# A minibinder against a cyanobacterial ribbon-helix-helix protein

Our starting design is a 67-residue minibinder whose three helices gather around a helix of its target, a 56B-like ribbon-helix-helix domain-containing protein from Cyanophyceae. Every structure and binding effect here is computed rather than measured.

The target: MKLSSKCNDCCLVSKKEEEELVVVKGAVPSYLKLRFKVLCAQQGLKMSSVIEELLKRWIQAGGPISTSLPPDEDSEDVKGYVPKSLKLQFKVLCTQQRVKMRHVLYQIINEWVQTDGFLD

The starting design: QHPPSPAELAELRRRLEALLASFVRNGGEEYEEEYKRGFRELARRMGPAAFDQTLREFAERERRQQQ

In silico complex, binder last:
């Protein structure tokens, strides 16, 4: 599967522009979720859009896995809505790396928050 | 750059807690210029450590109230 590159520069609208969006759900500590939300607000970004971008970057990087484990005792849901094809790519790579999708969502959110989402 | 006095820090913390309560009550997924500016200004005035500590304490308090 592949996204069309022929419409990247022109724009938005194409005949197949609206791919079905599906949910990806991670579990993060309450503090991390709050800090993630605040950081998105500071940058004028929606949480779901940041999750989608972080997933794209993680996949493009080949699915690097950090050794950080999410805490088990304090867990709140965080959701992103992403194209179905992106979720499939995500699932495939998680299977190849032998990690759970929830672990990766925690990892990429935590890493982004720890770098203060360095985008002025 | 002058660090805030203890009294000043207490006031900034109260402001941040009020802003956080408003933000969470409004869903916390929408950005508005008010929240963007407010969080950025408070982070600068409190410094990163105090700002982050306030967020941590707020999140823990909210979590306990939901249990």
């Amino acid at each position: 599967m592949k996204l069309s590159s022929k419409c990247n520069d022109c724009c938005l609208v194409s005949k197949k522009e609206e791919e079905e969006l599906v949910v990806v759900k991670g579990a993060v500590p309450s503090y991390l979720k709050l800090r993630f939300k605040v950081l998105c607000a500071q940058q004028g970004l929606k949480m779901s859009s940041v999750i989608e971008e972080l997933l794209k970057r993680w996949i493009q990087a080949g699915g690097p896995i950090s050794t950080s484990l999410p805490p088990d005792e304090d867990s709140e849901d965080v959701k992103g809505y992403v194209p179905k094809s992106l979720k499939l790519q995500f699932k495939v790579l998680c299977t190849q790396q032998r990690v759970k999708m929830r672990h990766v969502l925690y990892q990429i959110i935590n890493e982004w928050v720890q770098t203060d989402g360095f985008l002025d | 750059q002058h660090p805030p006095s203890p009294a000043e820090l207490a006031e900034l913390r109260r402001r941040l807690e009020a802003l956080l309560a408003s933000f969470v009550r409004n869903g916390g997924e929408e950005y508005e210029e008010e929240y963007k500016r407010g969080f950025r200004e408070l982070a600068r005035r409190m410094g990163p450590a105090a700002f982050d500590q306030t967020l941590r304490e707020f999140a823990e308090r909210e979590r306990r109230q939901q249990q």

The binder's Leu20, Phe23, Phe39, Phe51 and Leu55 cover a hydrophobic strip formed by target Leu34, Val38 and Ala41. At one end, binder Lys36 and Arg40 meet target Gln42. At the other, binder Ala59 rests against target Tyr31, while binder Asp52 and Arg63 form salt bridges with target Arg35 and Asp74, respectively.

Each variant is made from, and compared with, the best binder so far: the incumbent.

## Arg37 to Ser

How would you tag Arg37 to Ser: better, worse or tie? A predicted tie, so the incumbent stays. Neither side chain at this helix 2 position keeps contact with the target. Binder Asp52 gains packing against target Arg35, without evident benefit.

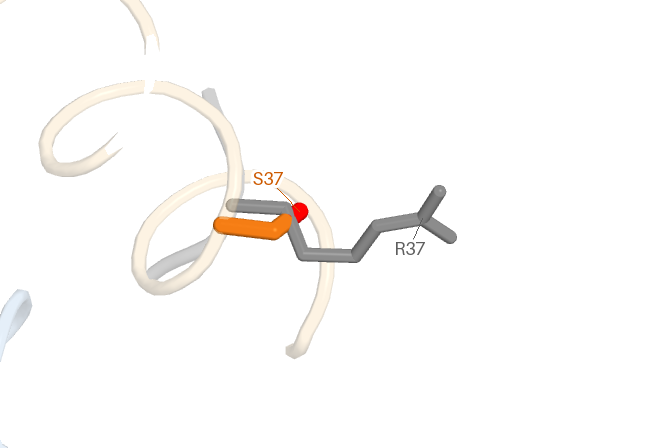
Arg37 to Ser, with the old side chain gray and the new one orange; target residues, blue in close-ups, are too distant to appear. Only one of the repeated predictions is pictured each time, with dashes for its possible hydrogen bonds; the text follows the consensus of the predictions, so the two can differ.

## Ala59 to Ile

Is Ala59 to Ile neutral for binding? No, it is predicted to be severely detrimental, and is dropped. Alanine on helix 3 lies against target Tyr31, whereas the variant cannot be placed reliably on the target. A bulky, branched side chain probably lacks room here.

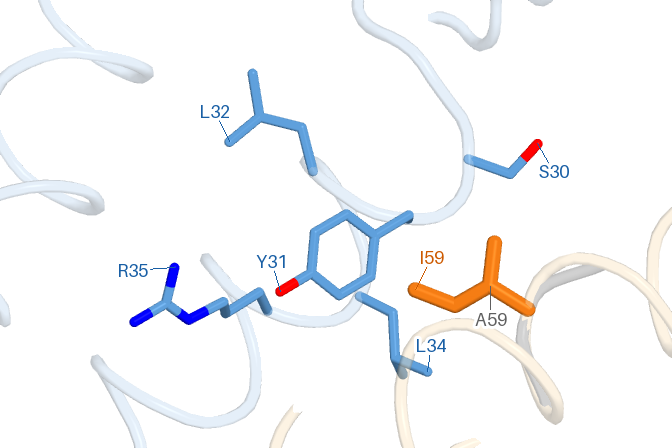
Ala59 to Ile, overlaid on the incumbent's pose, near target Tyr31, Leu34 and Arg35.

## Glu32 to Gln

Is the Glu32 to Gln variant worth synthesizing for tighter binding? Likely so: it is predicted to bind better and becomes the incumbent. The change removes a negative charge from helix 2, but neither residue steadily touches the target. Binder Asp52 gains packing against target Arg35, yet it also does so in the tied Ser37 variant, so the contacts leave this gain unexplained.

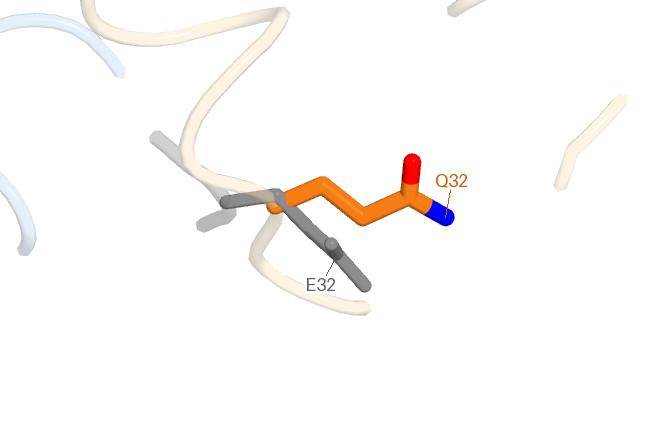
Glu32 to Gln, with no target residue near enough to draw.

## Phe39 to Asn and Asp52 to Tyr

Is Phe39 to Asn with Asp52 to Tyr an upgrade? No, a steep predicted downgrade, with no dependable bound arrangement. In the incumbent, Phe39 on helix 2 covers target Val38, Ala41 and Gln42, and Asp52 on helix 3 pairs with target Arg35. Losing either the hydrophobic ring or the salt bridge could hurt, and we cannot divide the blame.

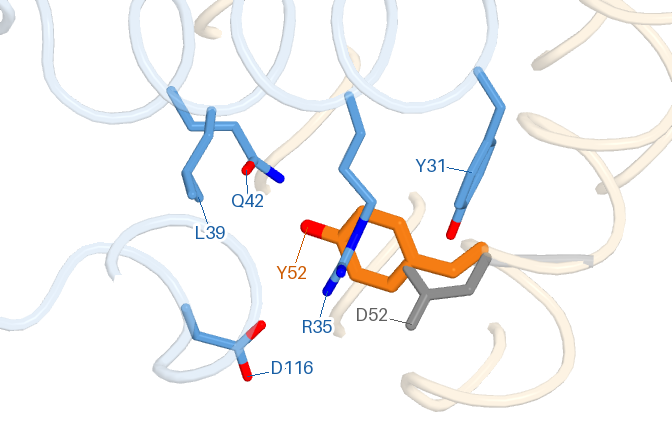
Asp52 to Tyr, overlaid on the incumbent's pose, with target residues including Tyr31 and Arg35.

## Gly28 to Asp and Lys36 to Thr

Better, worse or tie for Gly28 to Asp with Lys36 to Thr? Far worse, by prediction, and its placement is uncertain. Gly28, in a loop, only grazes target Lys37, while Lys36 on helix 2 lies along target Ala41 and Gln42. The loop may need glycine's flexibility, or threonine may lack lysine's reach.

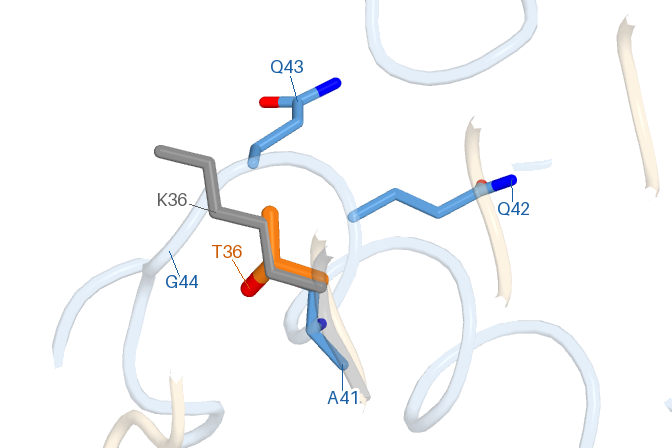
Lys36 to Thr, overlaid on the incumbent's pose, beside target Ala41 through Gly44.

## Ala43 to Glu

Is Ala43 to Glu a neutral change? No, it is predicted to be beneficial, and joins Gln32 in the incumbent. From helix 2, alanine scarcely reaches target Gln42, while the longer glutamate hydrogen-bonds to it. That bond plausibly outweighs any repulsion from target Asp116 nearby.

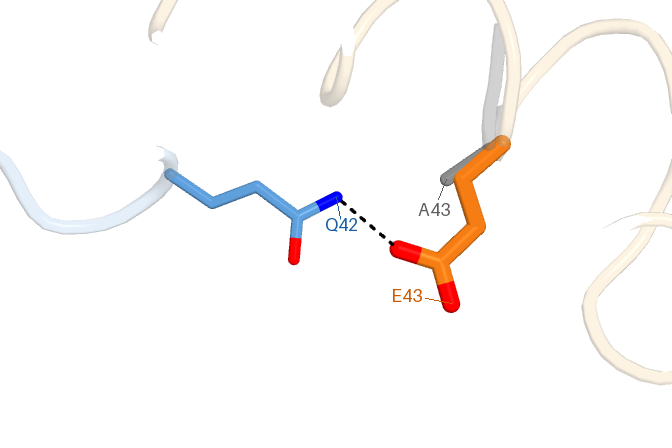
Ala43 to Glu beside target Gln42.

## Lys36 to Gln

Would Lys36 to Gln be worth making for a tighter grip? No, it is expected to bind far worse. The incumbent's lysine lies against target Ala41, Gln42 and Gly44, where the target helix ends, but the variant finds no convincing fit. A helix's C-terminal end tends to favor positive charge, which glutamine lacks.

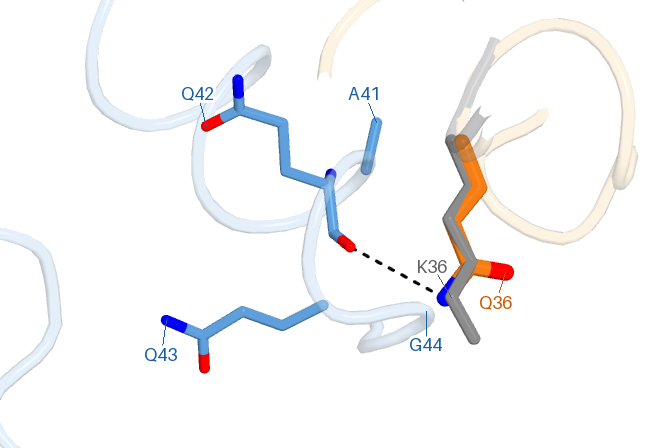
Lys36 to Gln beside target Ala41 through Gly44.

## Pro48 to Ala

Is Pro48 to Ala an upgrade? More of a sidegrade, the prediction says, so proline stays. Neither residue at this helix 3 position makes lasting contact with the target, and proline's rigidity appears dispensable.

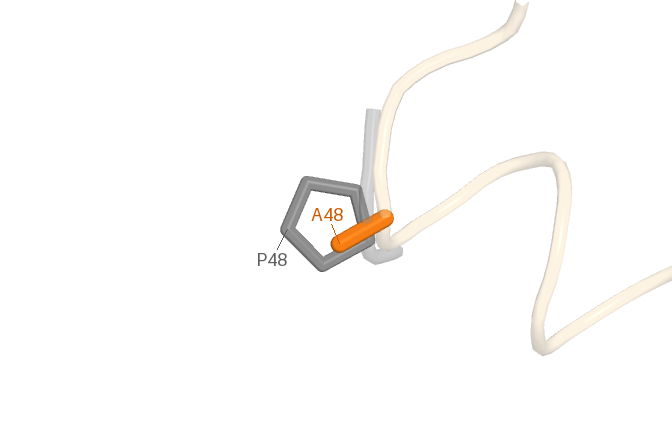
Pro48 to Ala, with no target residue within drawing range.

## Phe39 to Tyr

Which tag fits Phe39 to Tyr: better, worse or tie? Worse in the prediction, so phenylalanine remains. Tyrosine keeps both the packing against target Val38, Ala41 and Gln42 and the backbone hydrogen bond to that glutamine, so the contacts do not explain the loss. Perhaps the added hydroxyl is costly to bury.

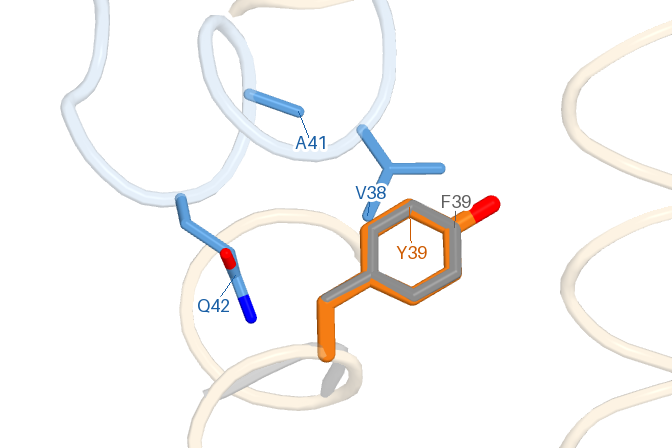
Phe39 to Tyr with target Val38, Ala41 and Gln42.

## Glu43 to Ser

Is Glu43 to Ser neutral as far as binding goes? No, its computed effect is detrimental. Serine escapes the like charge of target Asp116 but only brushes target Gln42, losing the hydrogen bond. Like alanine, it seems too short, and glutamate is kept.

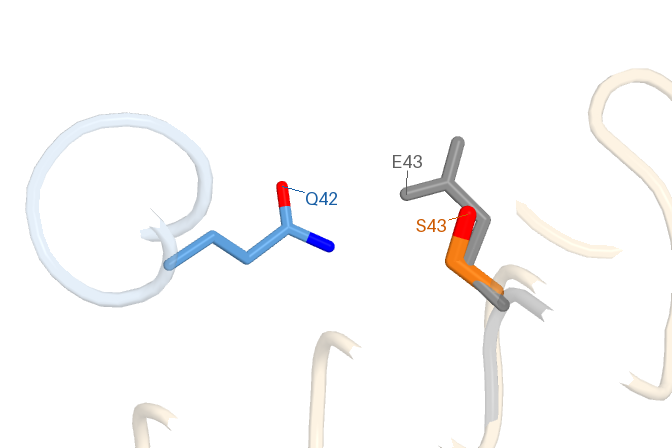
Glu43 to Ser beside target Gln42.

## Lys36 to Arg

Does Lys36 to Arg merit synthesis if we want tighter binding? No, its predicted binding is far worse. Lysine's fit against target Ala41, Gln42 and Gly44 gives way to an uncertain placement. Arginine is also positive, so charge alone cannot be the requirement. Its broad, flat tip may not fit where slender lysine does.

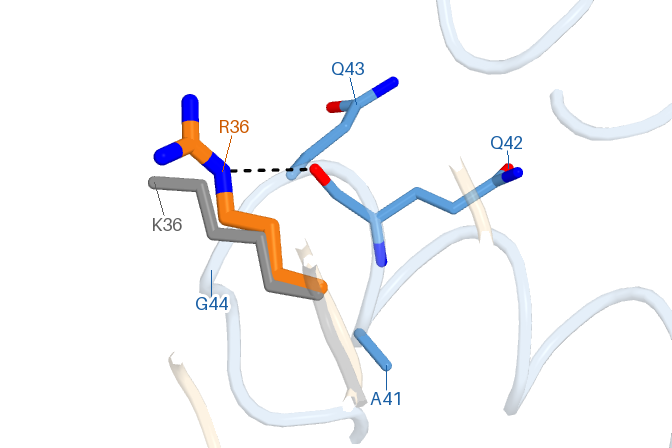
Lys36 to Arg beside target Ala41 through Gly44.

## Lys36 to Phe

Would Lys36 to Phe be an upgrade? No, it is modelled as a large downgrade. A ring offers hydrophobic surface in place of lysine's carbon chain along target Ala41, Gln42 and Gly44, yet no trustworthy complex emerges. Hydrophobicity alone is apparently insufficient too.

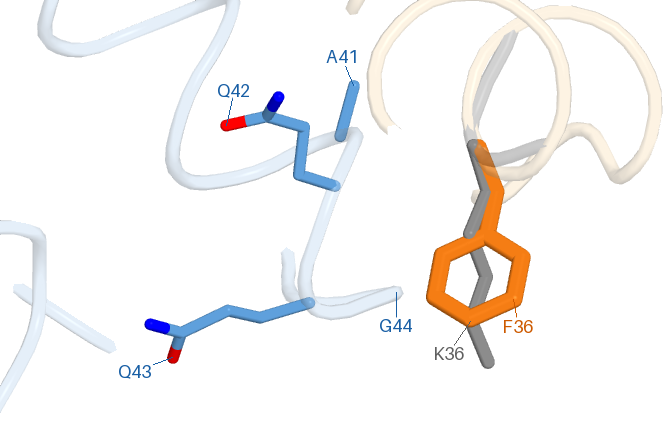
Lys36 to Phe, overlaid on the incumbent's pose, beside target Ala41 through Gly44.

## Lys36 to Tyr and Arg63 to Asn

Is Lys36 to Tyr with Arg63 to Asn better, worse or a tie? Far worse, as predicted binding goes, with no reliable docking. The pair replaces both the lysine at the target helix's end and the helix 3 arginine resting against target Asp74. Earlier variants make position 36 the likelier cause, but Asn63 is not tested alone.

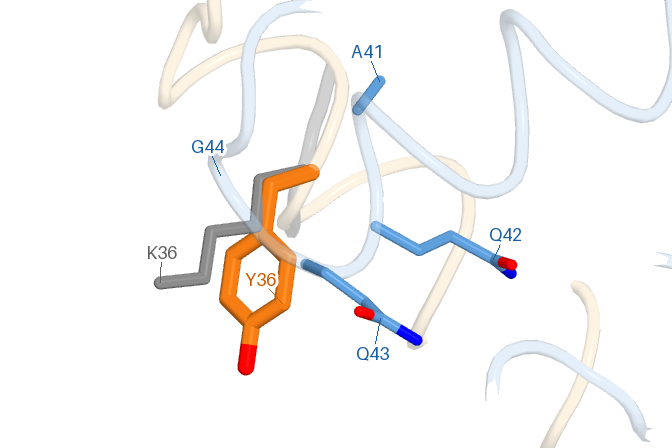
Lys36 to Tyr, overlaid on the incumbent's pose, beside target Ala41 through Gly44.

## Arg63 to Tyr

Is Arg63 to Tyr neutral? Yes, predicted binding is about the same, and arginine stays. In the incumbent, Arg63 leans on target Asp74 without the starting design's salt bridge, and tyrosine does likewise. Positive charge seems unnecessary beside this target loop.

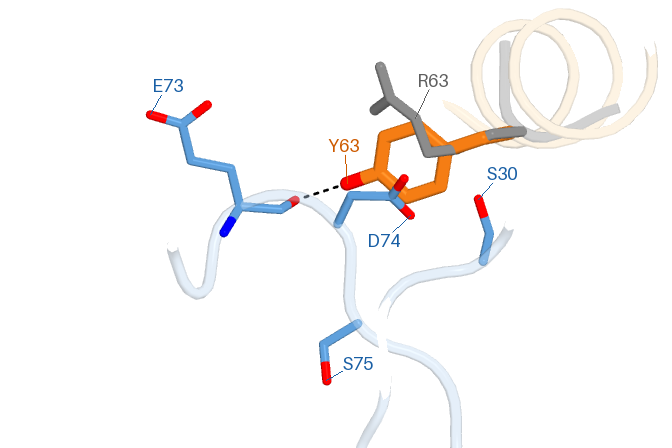
Arg63 to Tyr with target Ser30, Glu73, Asp74 and Ser75.

## Leu55 to Val

Is Leu55 to Val worth synthesizing for higher affinity? No, it is expected to bind far worse. From helix 3, leucine spans target Leu34, Arg35 and Val38. Valine loses target Val38, and new packing between binder Phe58 and target Leu34 does not compensate. Shorter reach probably matters, perhaps alongside valine's weaker preference for helices.

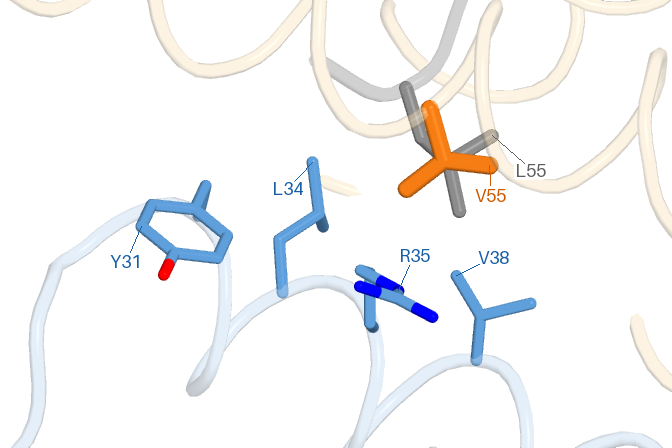
Leu55 to Val with target Tyr31, Leu34, Arg35 and Val38.

## Leu20 to Gly

Is Leu20 to Gly an upgrade? No, a predicted downgrade. Leucine on helix 1 covers target Leu34, which glycine cannot reach. Binder Phe58 again picks up that target leucine, while binder Leu55 loses its packing against target Arg35. Lost hydrophobic cover and a more flexible helix could both contribute.

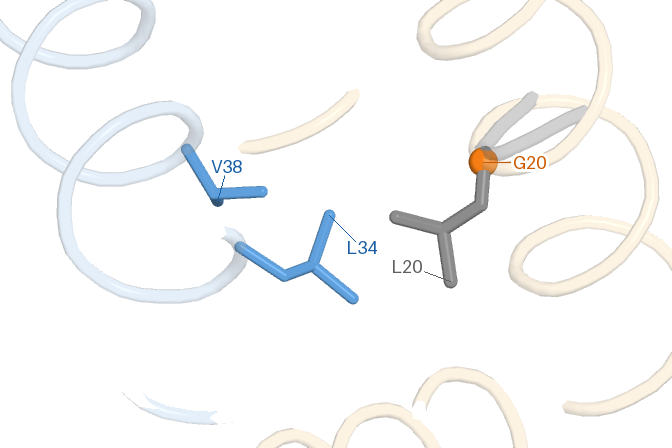
Leu20 to Gly with target Leu34 and Val38.

## Val24 to Leu and Glu30 to Arg

How would you tag Val24 to Leu with Glu30 to Arg: better, worse or tie? Better, by prediction, and both enter the incumbent. Valine on helix 1 only skims target Leu34, whereas the longer leucine settles against it. Binder position 30, in a loop, has no persistent target contact before or after. The added packing is a plausible cause, but we cannot separate it from the charge reversal.

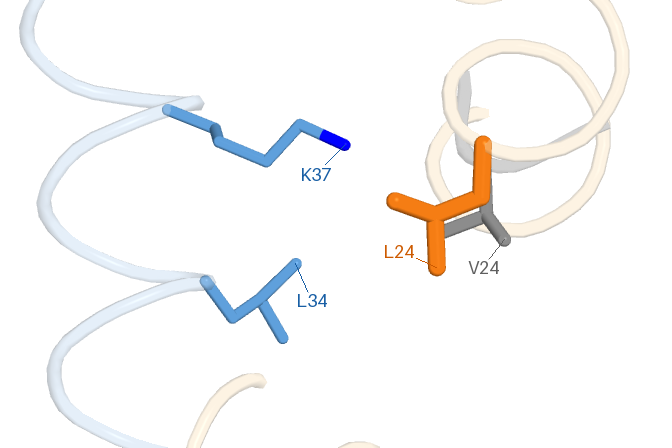
Val24 to Leu with target Leu34 and Lys37.

## What the target wants

The best design overall carries Val24 to Leu, Glu30 to Arg, Glu32 to Gln and Ala43 to Glu. It is predicted to bind far better than the start, with a confidently modelled interface.

Its sequence: QHPPSPAELAELRRRLEALLASFLRNGGERYQEEYKRGFRELERRMGPAAFDQTLREFAERERRQQQ

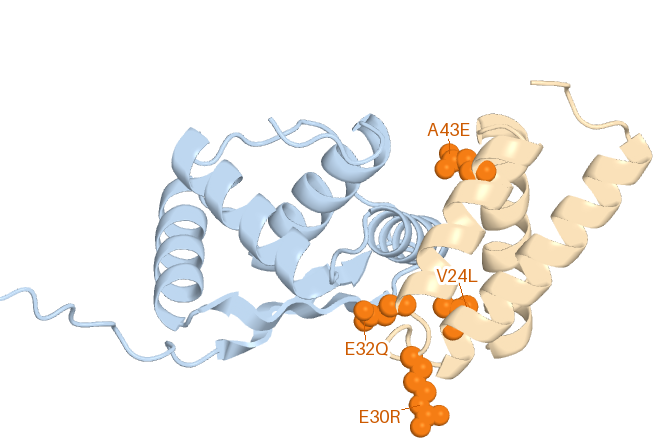
The final complex, with the target pale blue, the binder pale orange and side chains that differ from the start as orange spheres.

The predictions favor close hydrophobic cover of target Leu34, Val38 and Ala41. On the binder, that means leucine at 20 and 55, phenylalanine at 39 and possibly leucine at 24, alongside the untested Phe23 and Phe51. Around target Gln42, they favor lysine at binder position 36 and glutamate, with its hydrogen-bonding reach, at 43. Binder Arg40 bonds to that glutamine's backbone and binder Asp52 pairs with target Arg35, though neither is tested alone. Binder Gln32 is favored without any steady contact.

Binder positions 37, 48 and 63 each tolerate the single change tried. The predictions argue against shortening the interface leucines, adding a hydroxyl to Phe39, replacing Lys36 even with arginine, or putting bulk where the binder's small Ala59 meets target Tyr31.